Researcher: What surface does this antibody Fv cover on its target, a HicA-family addiction module toxin from Chloroflexota?

Modeller: It spans a helix, the neighbouring strands and their loops, where charged side chains mingle with hydrophobic ones. All structures and binding effects here are computed, not measured.

Researcher: The target sequence is: MTRLPQIKGDRLVKALQKKDWYIDRSHGSHVIMRNDNKPGSKVVIPVHNKPIKPGILSNILKTTELTIEEIKGLL

The starting heavy (HC) and light (LC) chains, each numbered sequentially, are: VH: EVQLVESGGGLVQPGGSLRLSCAASGYIYKSSAFHWVRQAPGKGLEWVGYNRESEGRSNYNEKFKGRFTISSDKSKNTAYLQMNSLRAEDTAVYYCSRNHKSYPIAYWGQGTLVTVSS VL: DIQMTQSPSSLSASVGDRVTITCRASQAVYIFLAWYQQKPGKAPKLLIYSADDLRTGVPSRFSGSGSGTDFTLTISSLQPEDFATYYCQEAYGDPATFGQGTKVEIK

This is the structural model for those sequences.
Amino acid sequence: MTRLPQIKGDRLVKALQKKDWYIDRSHGSHVIMRNDNKPGSKVVIPVHNKPIKPGILSNILKTTELTIEEIKGLL
Amino acid sequence: EVQLVESGGGLVQPGGSLRLSCAASGYIYKSSAFHWVRQAPGKGLEWVGYNRESEGRSNYNEKFKGRFTISSDKSKNTAYLQMNSLRAEDTAVYYCSRNHKSYPIAYWGQGTLVTVSS
Amino acid sequence: DIQMTQSPSSLSASVGDRVTITCRASQAVYIFLAWYQQKPGKAPKLLIYSADDLRTGVPSRFSGSGSGTDFTLTISSLQPEDFATYYCQEAYGDPATFGQGTKVEIK
């Protein structure tokens, strides 16, 4: 059984920035990121001081096409 | 290598207008925004605003809204700062800058001096 | 708008001293805080992004820390070339606001 890691949003944003995702804007406690190499894509990252809920993290990994292992290597 | 060169600074009378240019060269990611940042003599850095052409989006420090307009021309890889109704307190060095994928502002030009004086 | 307040506004220190500069945001910027160095007559240079990440080529005596609203830039052993003014900047959203600056003078 593969468990998703406990990752805070601010750390995930830093990891994604290393993979060509950039901060488009912020809205409340959420950061919107885009990638010029994936037109029309966006991810919304909660940056509150709690780990990202597993369902949200799973959708982010799917949209960004990054593996858990790739993200862990960028933290 | 990313390079930014500002031009168009000079002496202008109060109430006048001036257009600054920022010629960019070198590769940077498509959605990078052009920022303008100014610095009055002996003072700190003050963000003026940005233009992100890929989204047709500009945003400004509220202090300058209505007087300053930031635009860009993708075909010339050039940004502009149009300044209208200039006042003495607008006297400053104006820097063009661009954000990097990983951080907000990473590339800076040399600055161009605007002096607003009678 | 987010206001960024630096302290102190200036300081004098000797070569070899540990120097600490603080920056406070008027509302949460989480880790999205940058530090810049500026020497007279020159454009600013980015030192630190994302609160604690050193830009490539920046000496390791520079470090950043903090999250949320309170941030610190530290120079562990001040060198003569570190005489400059330092600015923090929130990098969380629009607009991007700079602190007022901290001038570091060699004693």

Residues without a chain label are the target's. What does the mutant with HC Y29→K and R52→K do?

Modeller: Predicted affinity holds level. HC K29 rests against Y22 as the tyrosine did, and HC K52 keeps the salt bridge to D24 while hydrogen bonding to its backbone, though HC R57 loses its own bridge. The starting sequence remains the working design.

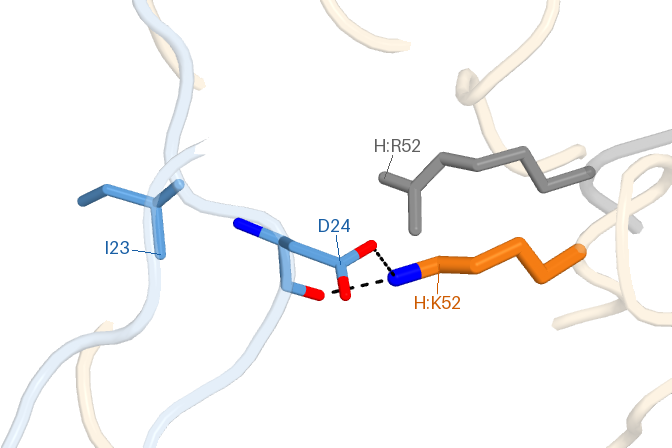
HC R52→K beside I23 and D24, with the old side chain gray, the new one orange and target residues blue. These views use one predicted model apiece and draw its polar contacts as dashes; some don't hold up in repeat predictions, and the text doesn't count them.

Researcher: And HC E55→D with R57→Y, in CDR-H2?

Modeller: The pair is predicted to weaken binding. The original residues form salt bridges, HC E55 with R34 and HC R57 with D24. The mutant has no reliable pose, so what replaces them is unknown.

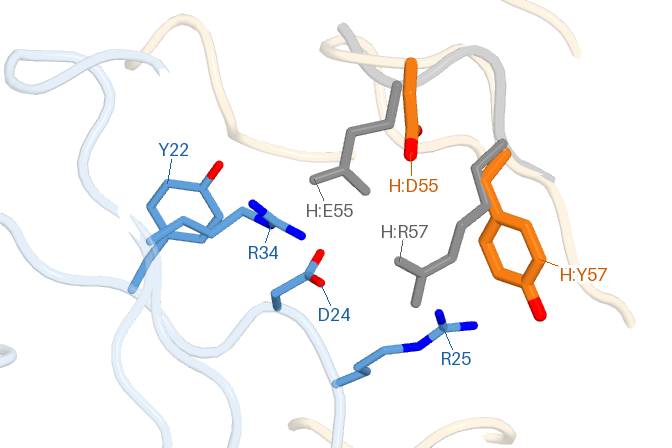
HC E55→D and R57→Y laid onto the earlier pose, near Y22, D24, R25 and R34.

Researcher: What about LC I31→T, in CDR-L1?

Modeller: It comes out even in the prediction. Isoleucine lies against D10 and K14 on the helix, whereas threonine hydrogen bonds to D10, apparently a fair exchange.

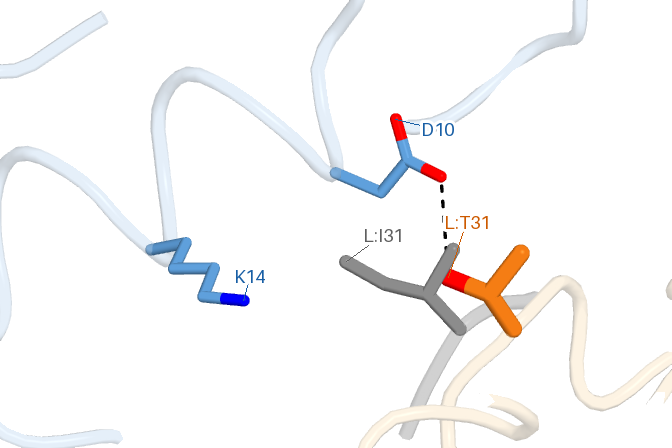
LC I31→T beside D10 and K14.

Researcher: HC Y29→L together with K101→V?

Modeller: No change in binding is expected. The leucine touches Y22 and D36. The valine, in CDR-H3, still meets D20 but cannot form lysine's salt bridge, while LC S50 gains a hydrogen bond to Q17.

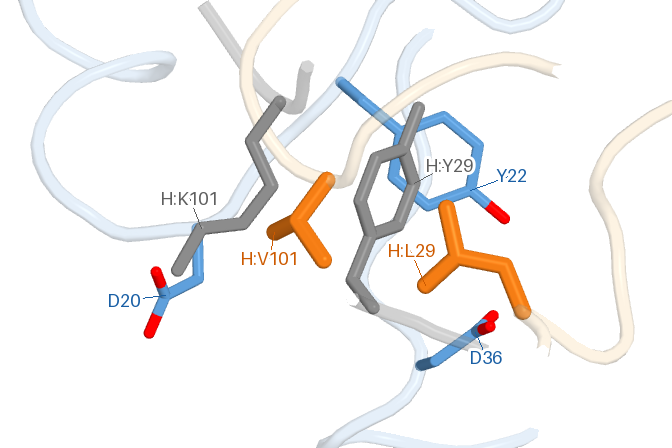
HC Y29→L and K101→V with D20, Y22 and D36.

Researcher: How does HC K101→L fare alone?

Modeller: Predicted affinity again stays put. Leucine gives up D20 and only grazes Q17 and I23. LC S50 bonds to Q17, and HC R57 loses its bridge to D24. The pairing with D20 looks dispensable.

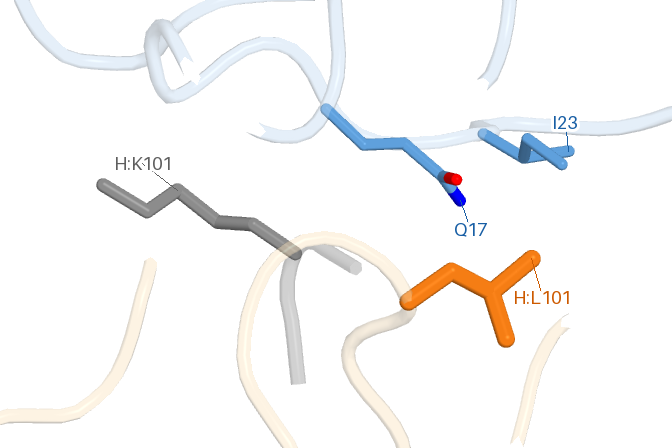
HC K101→L near Q17 and I23, with the old binder laid onto the new pose.

Researcher: Suppose HC Y29→R is combined with LC Y92→E?

Modeller: That mutant comes out behind in the prediction. It removes one ring from Y22 and another, in CDR-L3, from S26 and V31. Charged replacements may suit those spots poorly, but the pose is too uncertain to blame either.

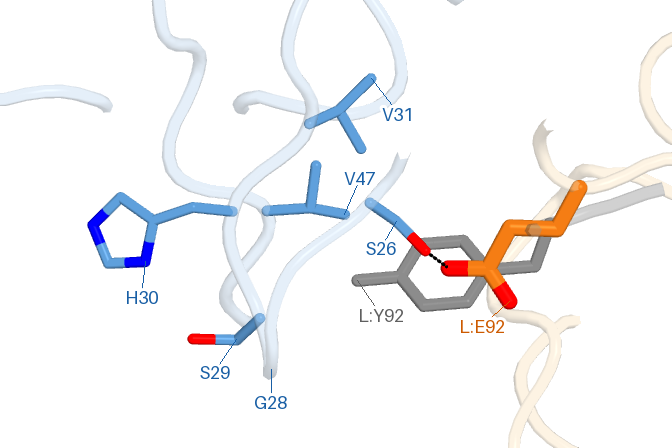
LC Y92→E near S26, G28, V31 and V47.

Researcher: LC F32→A with D53→G?

Modeller: Predicted binding is about unchanged. The phenylalanine covers D10, V13, I23 and V47, while alanine just brushes S26, and glycine forfeits a salt bridge to K14. The binder shifts, bringing LC Y30 onto H48 and LC I31 onto V13, which may compensate.

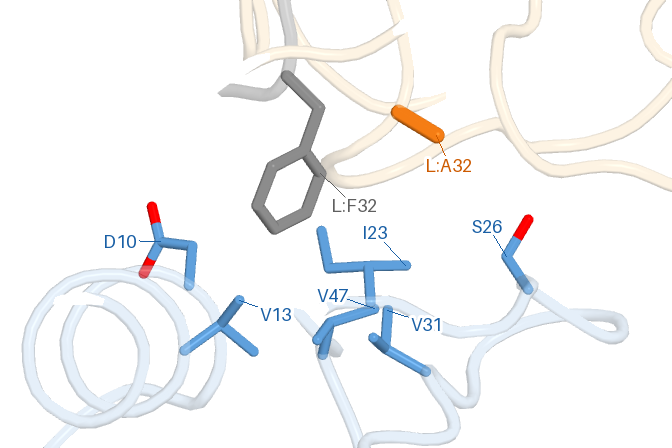
LC F32→A with D10, V13, I23, S26 and V47.

Researcher: What happens with HC R57→Y and LC Y92→L?

Modeller: They are expected neither to help nor to hurt. The new tyrosine has no lasting target contact, losing the attraction to D24 but also a likely repulsion from R25. The leucine retains packing on S26, without the old hydrogen bonds to S26 and G28.

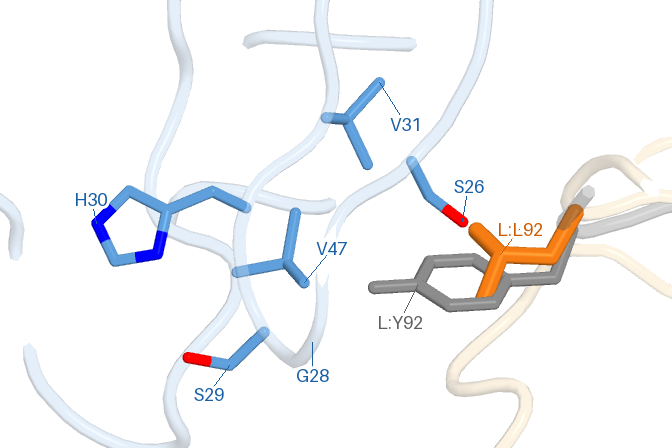
LC Y92→L near S26, G28, V31 and V47.

Researcher: And HC Y29→D with LC D53→W?

Modeller: Predicted affinity falls sharply. A carboxylate replaces the ring against Y22, and a bulky ring replaces an acidic partner of K14. Glycine at LC 53 is tolerated in the earlier pair, so the lost bridge is probably not the whole cause, but no dependable pose emerges to show more.

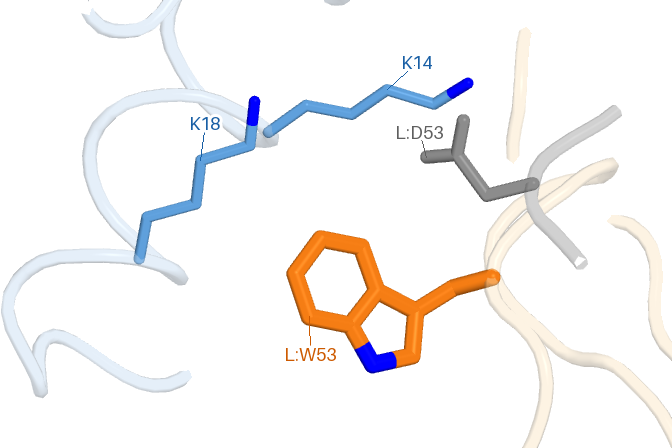
LC D53→W beside K14 and K18.

Researcher: What if HC E55→T accompanies K101→L?

Modeller: Together they are predicted to strengthen binding, and this becomes the working design. Both new side chains touch the target only lightly, and the bridges to R34 and D20 go, as does that between LC D52 and K14. However, HC R52 now packs against Y22, HC S54 hydrogen bonds to D36, and HC K30 to N37. Since the leucine alone is neutral, the threonine probably matters, perhaps by removing a negative charge close to D24.

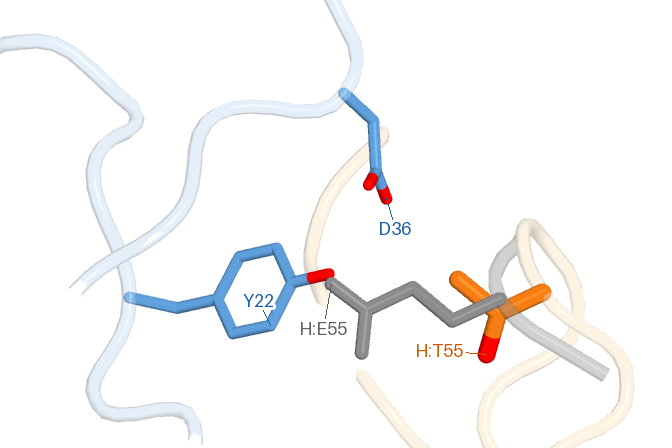
HC E55→T near Y22 and D36, with the old binder laid onto the new pose.

Researcher: From there, HC S31→I in CDR-H1?

Modeller: It draws level in the prediction, so serine stays. Isoleucine adds packing on D36 to that on Y22, but gains and losses elsewhere seem to cancel, including HC K30 letting go of N37.

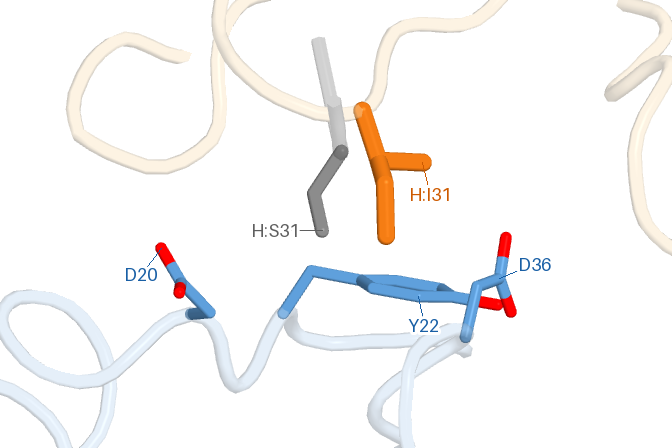
HC S31→I with D20, Y22 and D36.

Researcher: LC Y30→F plus Y92→Q?

Modeller: These are expected to hurt. Phenylalanine keeps V47 but loses S29. Glutamine merely skims I23 and S26, where tyrosine lay against S26, V31 and V47 and bonded to the G28 backbone. Thinner hydrophobic coverage is a plausible cause, though neither edit is isolated.

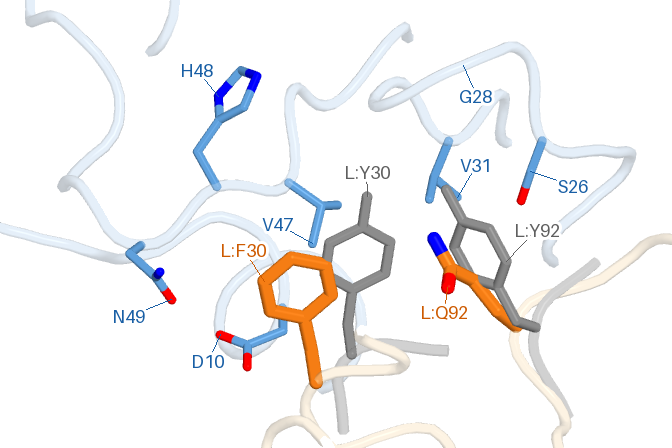
LC Y30→F and Y92→Q near S26, G28, V31 and V47.

Researcher: How about LC Y30→G with G93→P?

Modeller: Binding is predicted to weaken. The first strips away the side chain on S29 and V47, and the second stiffens a backbone lying close to I23 and S26. Either could matter, and the mutant's placement is unresolved.

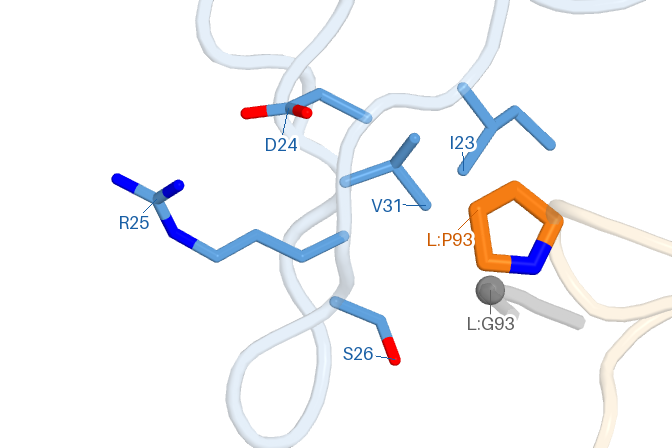
LC G93→P laid onto the earlier pose, near I23, R25, S26 and V31.

Researcher: LC F32→L by itself?

Modeller: Predicted affinity drops. Leucine holds I23 but loses D10 and V13, and the pose moves. Added polar contacts to K14 apparently cannot make up for the broad, flat ring.

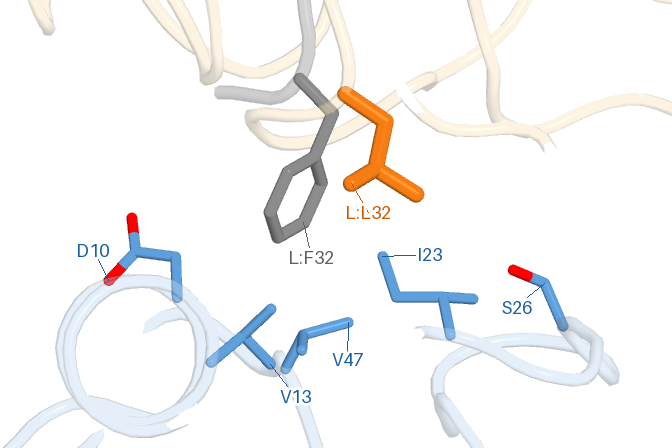
LC F32→L with D10, V13, I23 and V47.

Researcher: And HC H100→S, in CDR-H3?

Modeller: It comes out ahead in the prediction and joins the working design. Neither residue steadily touches the target, so the effect seems indirect. The smaller side chain may let CDR-H1 settle: HC Y29 packs on Y22, HC S31 hydrogen bonds to it, and the HC K30 backbone bonds to D36. Meanwhile, HC S54 leaves D36 and HC K30 leaves N37.

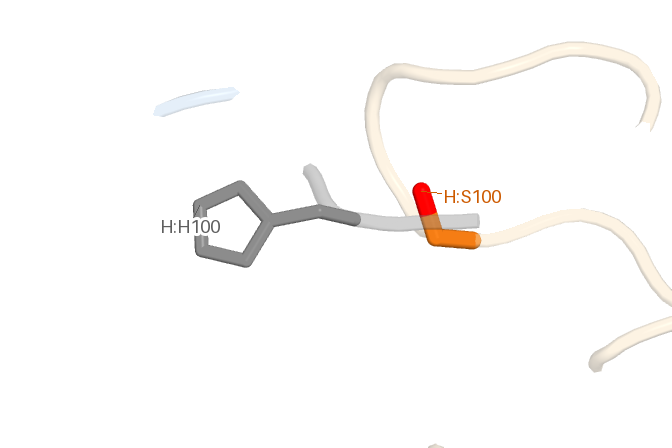
HC H100→S, with no target residue close enough to draw.

Researcher: What does LC F32→A do alone in this design?

Modeller: It is predicted to weaken binding greatly. Alanine abandons V13, I23, V31 and V47, scarcely reaching S26. LC Y30 and I31 gain the same contacts as in the earlier, neutral alanine mutant, so those do not explain the difference. That mutant also carried LC D53→G and a different HC, suggesting that the ring's value depends on context.

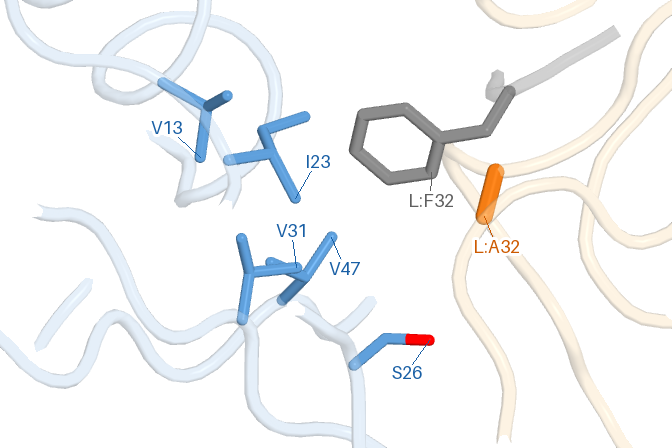
LC F32→A with V13, I23, S26, V31 and V47.

Researcher: LC L33→F with S50→Q?

Modeller: Predicted affinity rises, and both are carried forward. Glutamine, in CDR-L2, keeps serine's packing on K14 and its longer reach brings a hydrogen bond to Q17. LC 33 has no steady target contact either way, but might reposition CDR-L1: LC Y30 gains D10 and H48, and the LC I31 backbone bonds to D10, while LC F32 releases V31 and V47. The credit cannot be divided between the edits.

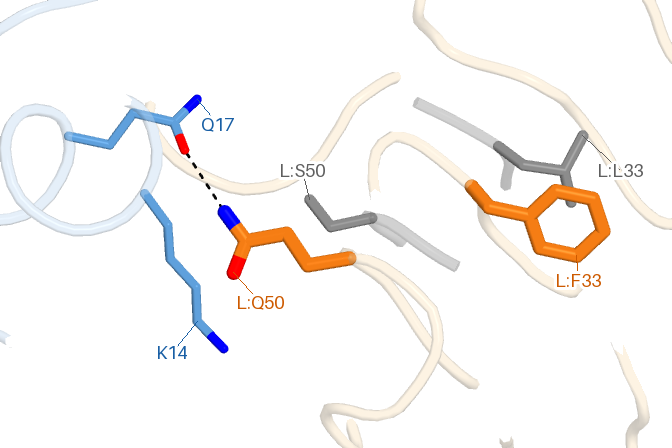
LC S50→Q and L33→F with K14 and Q17.

Researcher: Which design is best overall?

Modeller: This one, with HC E55→T, H100→S and K101→L and LC L33→F and S50→Q. It comes out far ahead of the start in the prediction, with a confidently modelled interface: VH: EVQLVESGGGLVQPGGSLRLSCAASGYIYKSSAFHWVRQAPGKGLEWVGYNRESTGRSNYNEKFKGRFTISSDKSKNTAYLQMNSLRAEDTAVYYCSRNSLSYPIAYWGQGTLVTVSS VL: DIQMTQSPSSLSASVGDRVTITCRASQAVYIFFAWYQQKPGKAPKLLIYQADDLRTGVPSRFSGSGSGTDFTLTISSLQPEDFATYYCQEAYGDPATFGQGTKVEIK

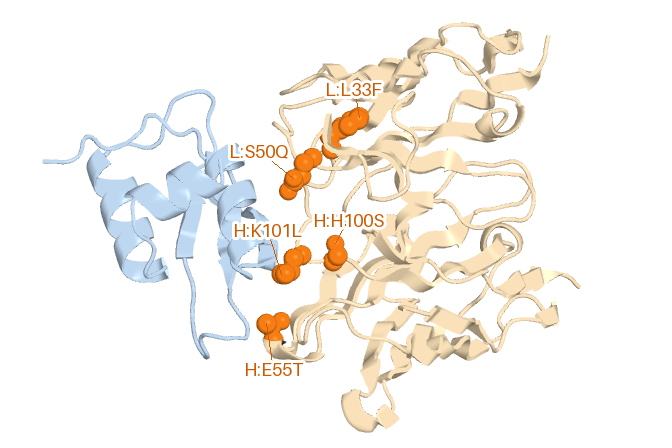
The final complex, with the target pale blue, the binder pale orange and changed side chains as orange spheres.

Researcher: So what does this target want from a binder?

Modeller: The predictions favor an aromatic ring at LC 32 over V13 and I23, flanked by tyrosines at LC 30, against V47 and H48, and LC 92, by S26 and G28, though leucine there is tolerated in one pair. On the helix, they favor glutamine at LC 50 for Q17, alongside phenylalanine at LC 33, with LC D53 pairing with K14.

HC 29 to 31 cover Y22 and D36 and accept some variety, while a positive side chain at HC 52 meets D24. Neutral residues at HC 55 and 101 and a small one at HC 100 do well, so extra salt bridges are not automatically expected to help. Avoid shrinking LC F32, and treat acids at HC 29 or LC 92, tryptophan at LC 53, glycine at LC 30 and proline at LC 93 cautiously, since each appears only in a pair predicted to hurt.